# Shaping an antibody against Salmonella YaaI

How can an antibody grip a surface that mixes small hydrophobic side chains, exposed backbone and positive charges? It has to cover the greasy patches while giving buried polar groups new partners in place of water. That is the problem at this site on YaaI, a UPF0412 protein from Salmonella typhimurium.

Target: NDHKILGVIAMPRNETNDLTLKIPVCRIVKRIQLTADHGDIELSGASVYFKTARSASQSLNVPSSIKEGQTTGWININSDNDNKRCVSKITFSGHTVNSSDMARLKVIGDD

Starting Fv: VH: QVQLQESGPGLVKPSQTLSLTCSFSGFSLSTSGNAVGWIRQPSGKGLEWLAHIYWNDDKDYNPSLKSRLTISKDTSKNQVSLKITSVTAADTAVYFCARIGSSEQGFDSWGQGTLVTVSS VL: DIQMTQSTSSLSASVGDRVTITCRASQSVTTNLNWYQQKPGKAVKLLIYWAFSLHSGVPSRFSGSGSGTDYTLTISSLQQEDFATYFCQQNFDDAWTFGQGTKLEIK

Structure prediction before any mutation:
Amino acid sequence: NDHKILGVIAMPRNETNDLTLKIPVCRIVKRIQLTADHGDIELSGASVYFKTARSASQSLNVPSSIKEGQTTGWININSDNDNKRCVSKITFSGHTVNSSDMARLKVIGDD
Amino acid sequence: QVQLQESGPGLVKPSQTLSLTCSFSGFSLSTSGNAVGWIRQPSGKGLEWLAHIYWNDDKDYNPSLKSRLTISKDTSKNQVSLKITSVTAADTAVYFCARIGSSEQGFDSWGQGTLVTVSS
Amino acid sequence: DIQMTQSTSSLSASVGDRVTITCRASQSVTTNLNWYQQKPGKAVKLLIYWAFSLHSGVPSRFSGSGSGTDYTLTISSLQQEDFATYFCQQNFDDAWTFGQGTKLEIK
């Protein structure tokens, strides 16, 4: 339900690097899923950033294509041995395809 | 349900410290993902965010006011406090506290506000 | 700081009208954008979060759109109870800022 949603971000139609989903009150998250709506999404990269370790980040192994209405499998978020996996920001590189509008990337978390 | 209520002094003299307390119920700041913030509104004007404090005791302050602001919490009493030092007439406003919920990531429940007047 | 500009400070409309309120950010806030409603004598209400998402209990006539720097709040068919001041707010960076508000007056 609502407590699983980390955010929604609109993907530009032109390739955009490091498009940022800021999570203002950080969330402890073990894994995420991605859903596309209002168009297809092509991704060239993603990274997750943690609040308590300012320089700490993890590159995410995301699928290169998400079709409208598709939900990805779970993508693990593995910080080091710190129990404080408090995600404050996720970046995505990619763009919208097969739409005259901007597709919406919904990010779902599991803790 | 979530409820928040502000309390403050009503009247404060210039150069003094303004102290505000937010008492809340229906949620806890010991629960991951919750935060409480302070917003003010001068008469007939817009909203200005001041500070918020997170469940893990992290804090963010409005950079233009940071040197004058201190936010703290007492989780066992379900209270958040804000202090503003060296007040001037520009600090006259209605002061609100509000919850930042983990799902909405915005001010999803607000108190009714308390008027503070800075007057010599 | 990211400046949020609501270019229209006051807007008059009739019951039943479609109303659009705009908000512009000085830099991209990538859908970290919320909308609030303030009525005299009442607590401020969250309407829309993440630019598009309707908060619980908000009527479906409210909707949000936009991306990057440009965002809109739309009321599809204005009702008497929608007379209020509307604020956008960004929470993209650590210095949360509000637009100056748009007062919706029923004519």

Every verdict on binding comes from computed evaluation of a modelled interface, so neither structures nor outcomes are measured. Antibody residues are marked VH or VL, and numbering is sequential along each chain. Each mutant is made from and compared with the parent sequence, the best design so far.

## Mutant 1

What does VH D60Y/Q105E do, when VH Asp60 forms a salt bridge with target Lys51, and VH Gln105 covers target Pro24 and Val25 and hydrogen-bonds to the Val25 backbone?

It gives a much poorer predicted binder, with no reliable pose. Burying a carboxylate beside hydrophobic residues may be costly, though neither change is tested alone.

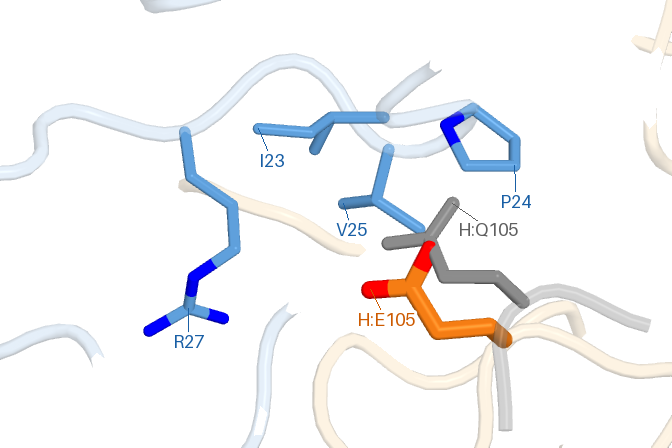
VH Q105E, with the old side chain gray, the new one orange, and target Ile23, Pro24, Val25 and Arg27 blue. In every panel, a dashed line is a polar contact in that particular model; a bond that most other predictions lack is treated as absent in the text.

## Mutant 2

VH Ser32 grazes target Ile28. VL Thr30 lies against target Ile9 and Leu19 and bonds to the Thr20 backbone, while VL Thr31 bonds to the backbone of target Val8. What follows from VH S32I with VL T30F/T31I?

The predicted effect is strongly negative, and the antibody's placement becomes uncertain. Losing both threonine hydroxyls probably leaves target backbone groups unpaired.

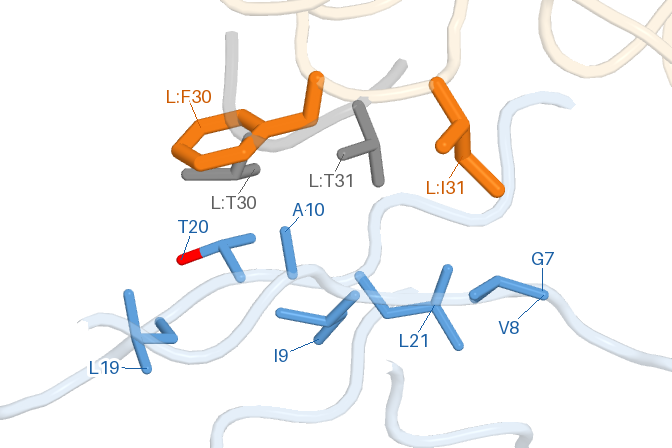
VL T30F/T31I near target Gly7 to Ala10 and Leu19 to Leu21.

## Mutant 3

VH Gln105, VL Thr30 and VL Asn32 hydrogen-bond to the target backbone at Val25, Thr20 and Lys22 respectively. How does VH Q105F with VL T30L/N32W fare?

It is predicted to be highly deleterious. No trustworthy pose emerges, plausibly because hydrophobic bulk replaces well-placed polar groups.

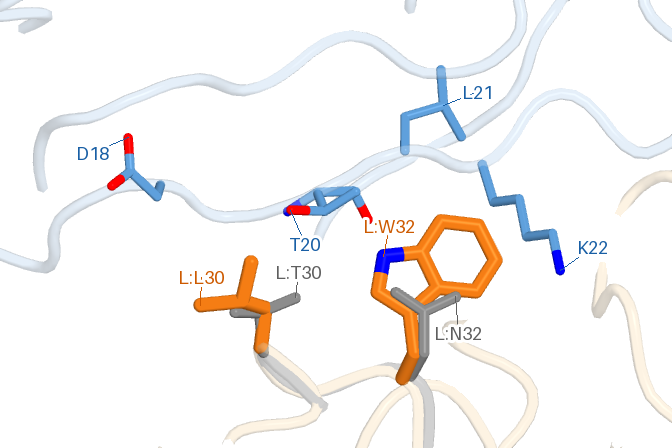
VL T30L/N32W near target Asp18, Thr20, Leu21 and Lys22, with the parent overlaid on the new pose.

## Mutant 4

What about VL F52I/F92L/D94Q? VL Phe52 touches target Val8 and Arg104, VL Phe92 meets target Thr20 and Lys22, and VL Asp94 forms a salt bridge with that lysine.

This is a far poorer predicted binder, without a dependable pose. Two aromatic faces and a charge disappear together, and any of them could matter.

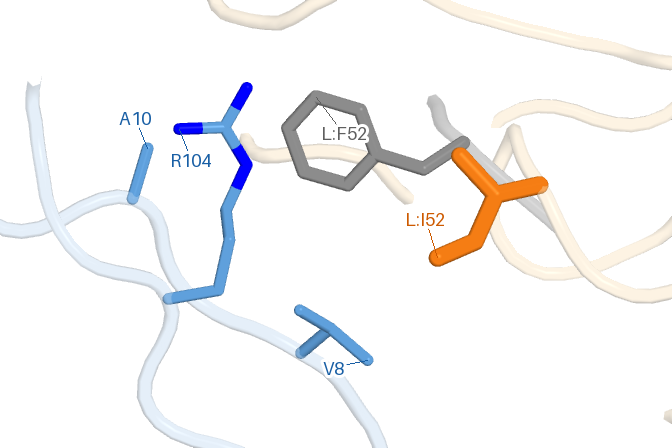
VL F52I beside target Val8, Ala10 and Arg104.

## Mutant 5

Does VL L33F matter, given that VL Leu33 has no stable target contact?

The predicted effect is positive, and the change is carried forward. VL Phe33 makes no stable contact either. Elsewhere, VH Ser32 and Trp55 gain hydrogen bonds to the target backbone at Ile28 and Cys26, while VH Tyr54 loses its bond to target Pro24. The effect is presumably indirect, perhaps through repacking beneath the loops.

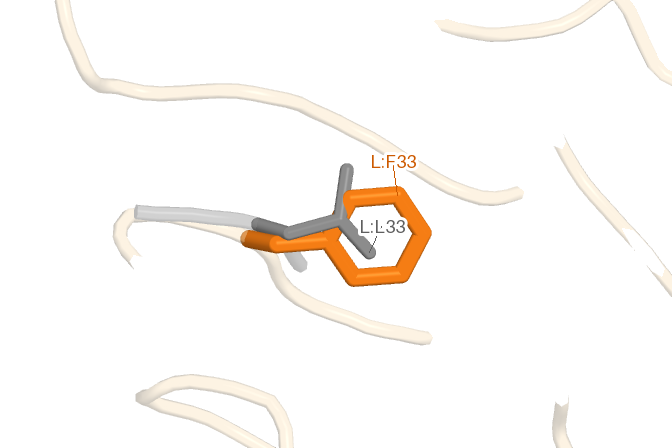
VL L33F, with no target residue close enough to draw.

## Mutant 6

VH Ser103 and VL Asn32 bond to the target backbone at Ile5 and Lys22, and VL Asn91 rests on target Pro24. What comes of VH S103M with VL N32W/N91V?

A much poorer predicted binder results, with no credible placement. VL N32W also appears in mutant 3, which suggests crowding near target Lys22 without proving it.

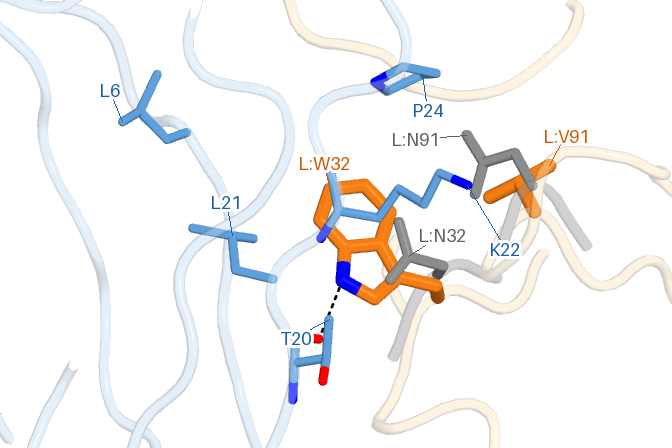
VL N32W/N91V near target Leu6, Thr20, Leu21, Lys22 and Pro24.

## Mutant 7

How does VH S32N/N34I perform, where VH Ser32 bonds to the backbone of target Ile28 and VH Asn34 brushes target Val25?

It is a slightly better predicted binder and becomes the parent sequence. VH Asn32 keeps the backbone bond, leans on target Arg27 and Ile28, and hydrogen-bonds to target Asp111, while VH Ile34 stays marginal. The amide's longer reach may help, but either change could be responsible.

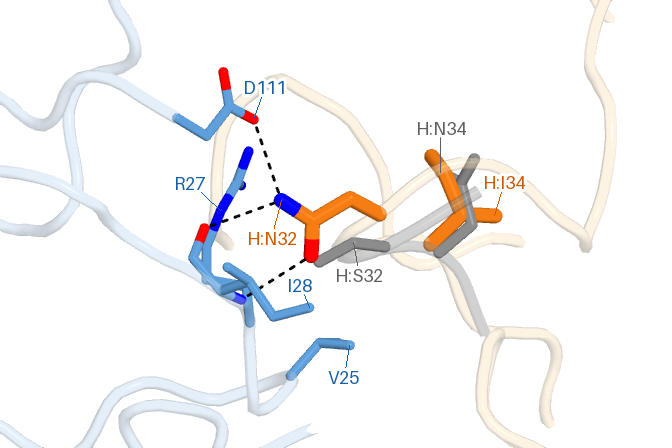
VH S32N/N34I near target Val25, Arg27, Ile28 and Asp111.

## Mutant 8

VH Asp60 now only skims target Lys51, VH Glu104 has no lasting contact, and VL Thr31 holds target Val8 and Ile9. What does VH D60K/E104F with VL T31R bring?

The combination is predicted to be severely deleterious, and the pose is unresolved. A more positive antibody may be repelled by the site's lysines and arginines.

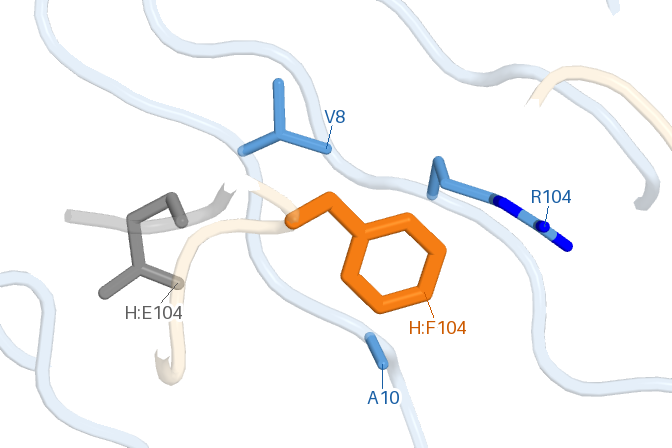
VH E104F with target Val8, Ala10 and Arg104, the parent overlaid on the new pose.

## Mutant 9

VH Asn32 meets target Arg27, Ile28 and Asp111, VH Asp58 forms a salt bridge with target Lys51, and VL Asp93 grazes target Lys22. What happens with VH N32S/D58W and VL D93W?

The predicted effect is large and negative, leaving no reliable pose. Replacing two acids near lysines with bulky indoles is a plausible cause.

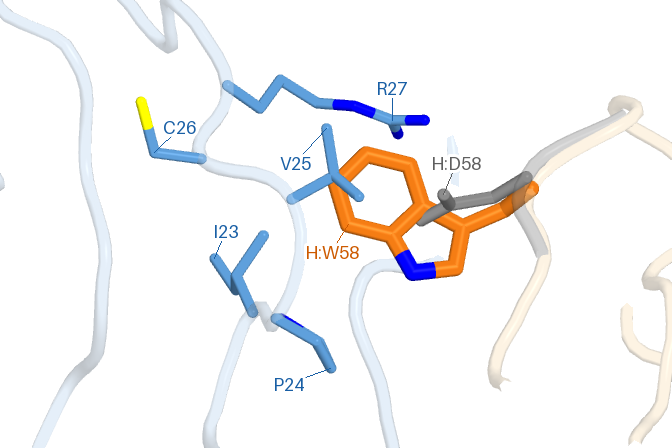
VH D58W with target Ile23 to Arg27, the parent overlaid on the new pose.

## Mutant 10

VH Asn32 has those same partners, VH Glu104 has no steady one, and VL Trp50 spans target Ile5 to Val8. How does VH N32A/E104I with VL W50N compare?

It is a far poorer predicted binder, and the pose moves. VL Asn50 bonds to the target backbone at Ile5 and Leu6, VH Ala32 touches target Asn83, and VH Ile104 stays free. The new bonds may not make up for the indole's broad coverage of the strand.

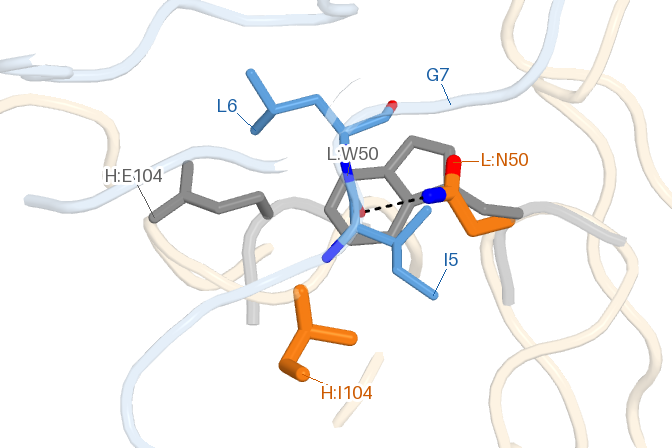
VL W50N and VH E104I with target Ile5, Leu6 and Gly7, the parent overlaid on the new pose.

## Mutant 11

VL Asn91 sits against target Pro24. What does VL N91L do alone?

It is predicted to be deleterious. VL Leu91 still meets the proline, but the antibody shifts: despite some new contacts, VH Asn32 loses both hydrogen bonds and VH Ala35 leaves target Val25. Branched leucine may fit this spot less well than a flat amide.

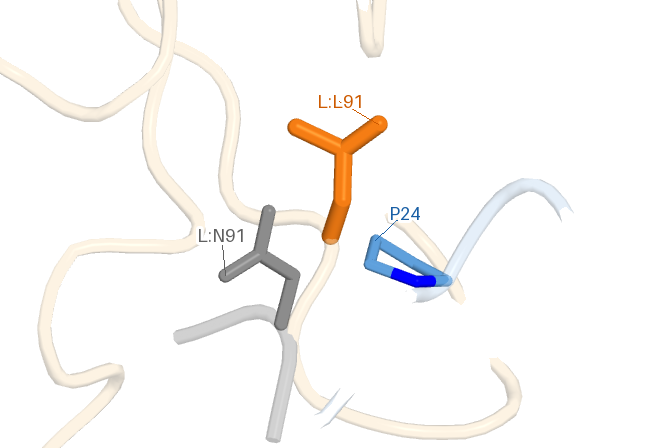
VL N91L beside target Pro24.

## Mutant 12

VH Asp60 skims target Lys51, while VL Thr30 bonds to the backbone of target Thr20 and VL Phe92 lies against that residue. What results from VH D60W with VL T30L/F92N?

The predicted effect is sharply negative, with no convincing pose. Every mutant replacing VL Thr30 so far fares badly, hinting that its hydroxyl matters, although other changes always come along.

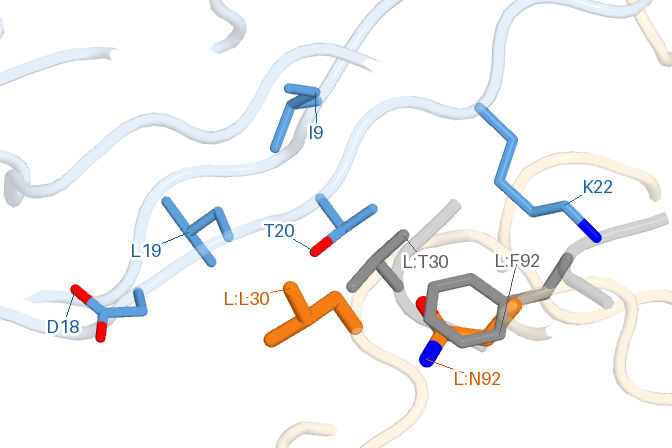
VL T30L/F92N near target Ile9, Asp18, Leu19, Thr20 and Lys22.

## Mutant 13

VH Trp55 bonds to the backbone of target Cys26 and touches Arg27 and Ile28. VH Gly106 lacks a stable contact, and VL Ser53 brushes target Val8. What about VH W55Y/G106A with VL S53T?

The set is predicted to be beneficial and joins the parent sequence. VH Tyr55 keeps the backbone bond and settles against target Val25, while the other two gain no contacts. Tyrosine may suit this mix of polar backbone and hydrophobic side chain, but its contribution is not isolated.

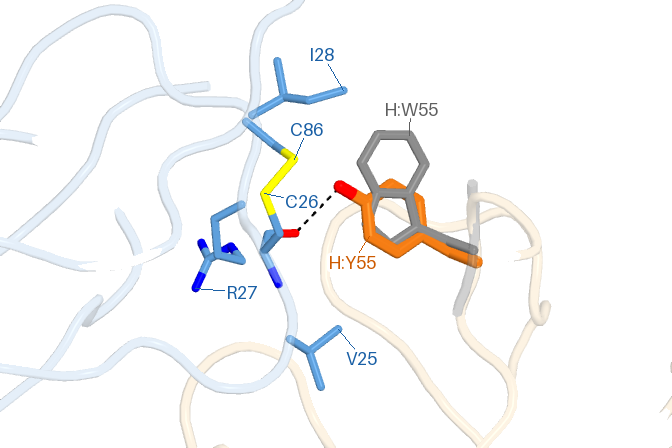
VH W55Y near target Val25 to Ile28 and Cys86.

## Mutant 14

What does the reversion VH N32S do, when VH Asn32 rests on target Ile28 and bonds to its backbone and to target Asp111?

It is predicted to be neutral, and the parent sequence stays. VH Ser32 retains only the backbone bond, so asparagine's extra contacts seem to add little here.

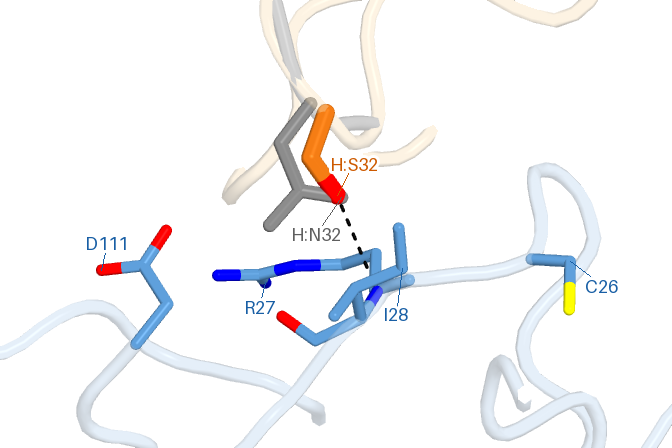
VH N32S near target Cys26, Arg27, Ile28 and Asp111.

## Mutant 15

VH Gly33 lightly touches target Val25 to Arg27, and VH Gln105 and VL Thr31 bond to the target backbone at Val25 and Val8. How does VH G33F/Q105M with VL T31Y fare?

It is a much poorer predicted binder that cannot be placed reliably. Lost hydrogen bonds and crowding by two new rings are both plausible reasons.

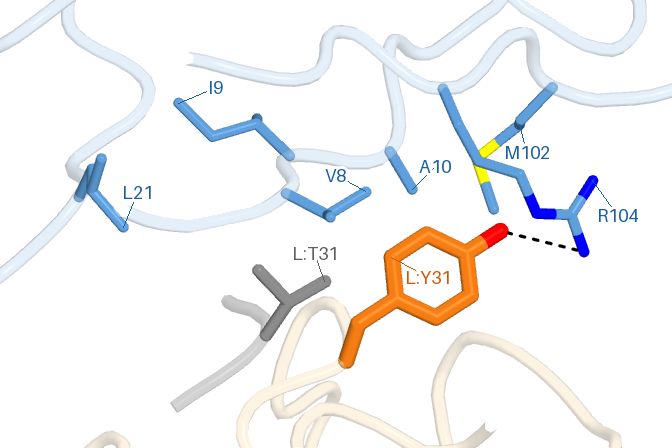
VL T31Y near target Val8, Ile9, Ala10, Leu21, Met102 and Arg104.

## Mutant 16

VH Asp60 now has no lasting contact, and VH Ser103 grazes target Lys4, Ile5 and Arg27. What is the effect of VH D60E/S103E?

Predicted binding is about the same, so neither change is kept. VH Glu60 skims target Lys51 and VH Glu103 rests on target Ile5. Neither forms a salt bridge, which may explain the lack of gain.

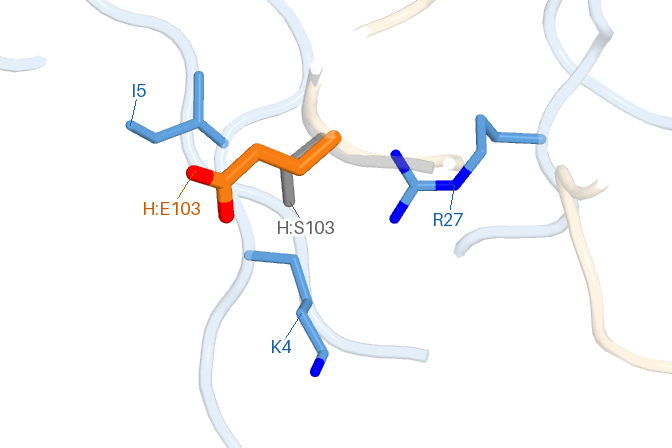
VH S103E near target Lys4, Ile5 and Arg27.

## What does this target want from a binder?

The best design is mutant 13, a far better predicted binder than the start, carrying VH S32N/N34I/W55Y/G106A and VL L33F/S53T.

Final Fv: VH: QVQLQESGPGLVKPSQTLSLTCSFSGFSLSTNGIAVGWIRQPSGKGLEWLAHIYYNDDKDYNPSLKSRLTISKDTSKNQVSLKITSVTAADTAVYFCARIGSSEQAFDSWGQGTLVTVSS VL: DIQMTQSTSSLSASVGDRVTITCRASQSVTTNFNWYQQKPGKAVKLLIYWAFTLHSGVPSRFSGSGSGTDYTLTISSLQQEDFATYFCQQNFDDAWTFGQGTKLEIK

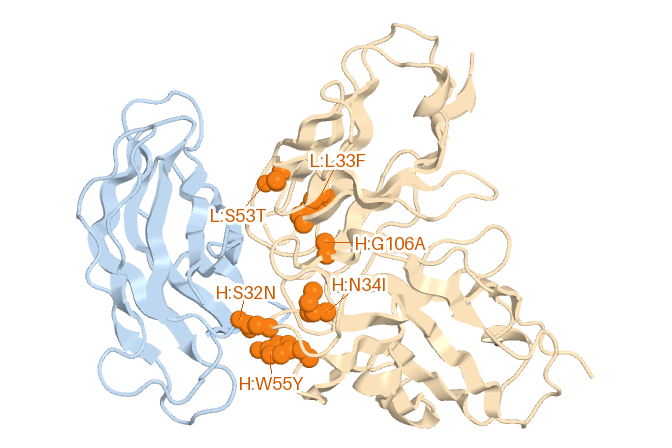
The final complex, with the target pale blue, the antibody pale orange and side chains that differ from the start as orange spheres.

The predictions favor enclosing target Pro24 and Val25 with VH Ala35, Tyr54, Tyr55, Ile100 and Gln105 and VL Asn91 and Trp96. They also favor polar side chains that pair with the target backbone: VL Thr30, Thr31 and Asn32, VH Tyr55 and Gln105, and asparagine or serine at VH position 32. Aromatic VL Trp50, Phe52 and Phe92 cover the strands, and acidic VH Asp58 meets target Lys51. Behind the interface, VL Phe33 is the only improvement shown on its own.

They disfavor leucine at VL position 91, hydrophobic bulk in place of backbone-bonding groups, shrinking the VL aromatics and adding positive charge. Apart from the leucine, these warnings rest on combined changes, so they describe patterns more securely than individual positions.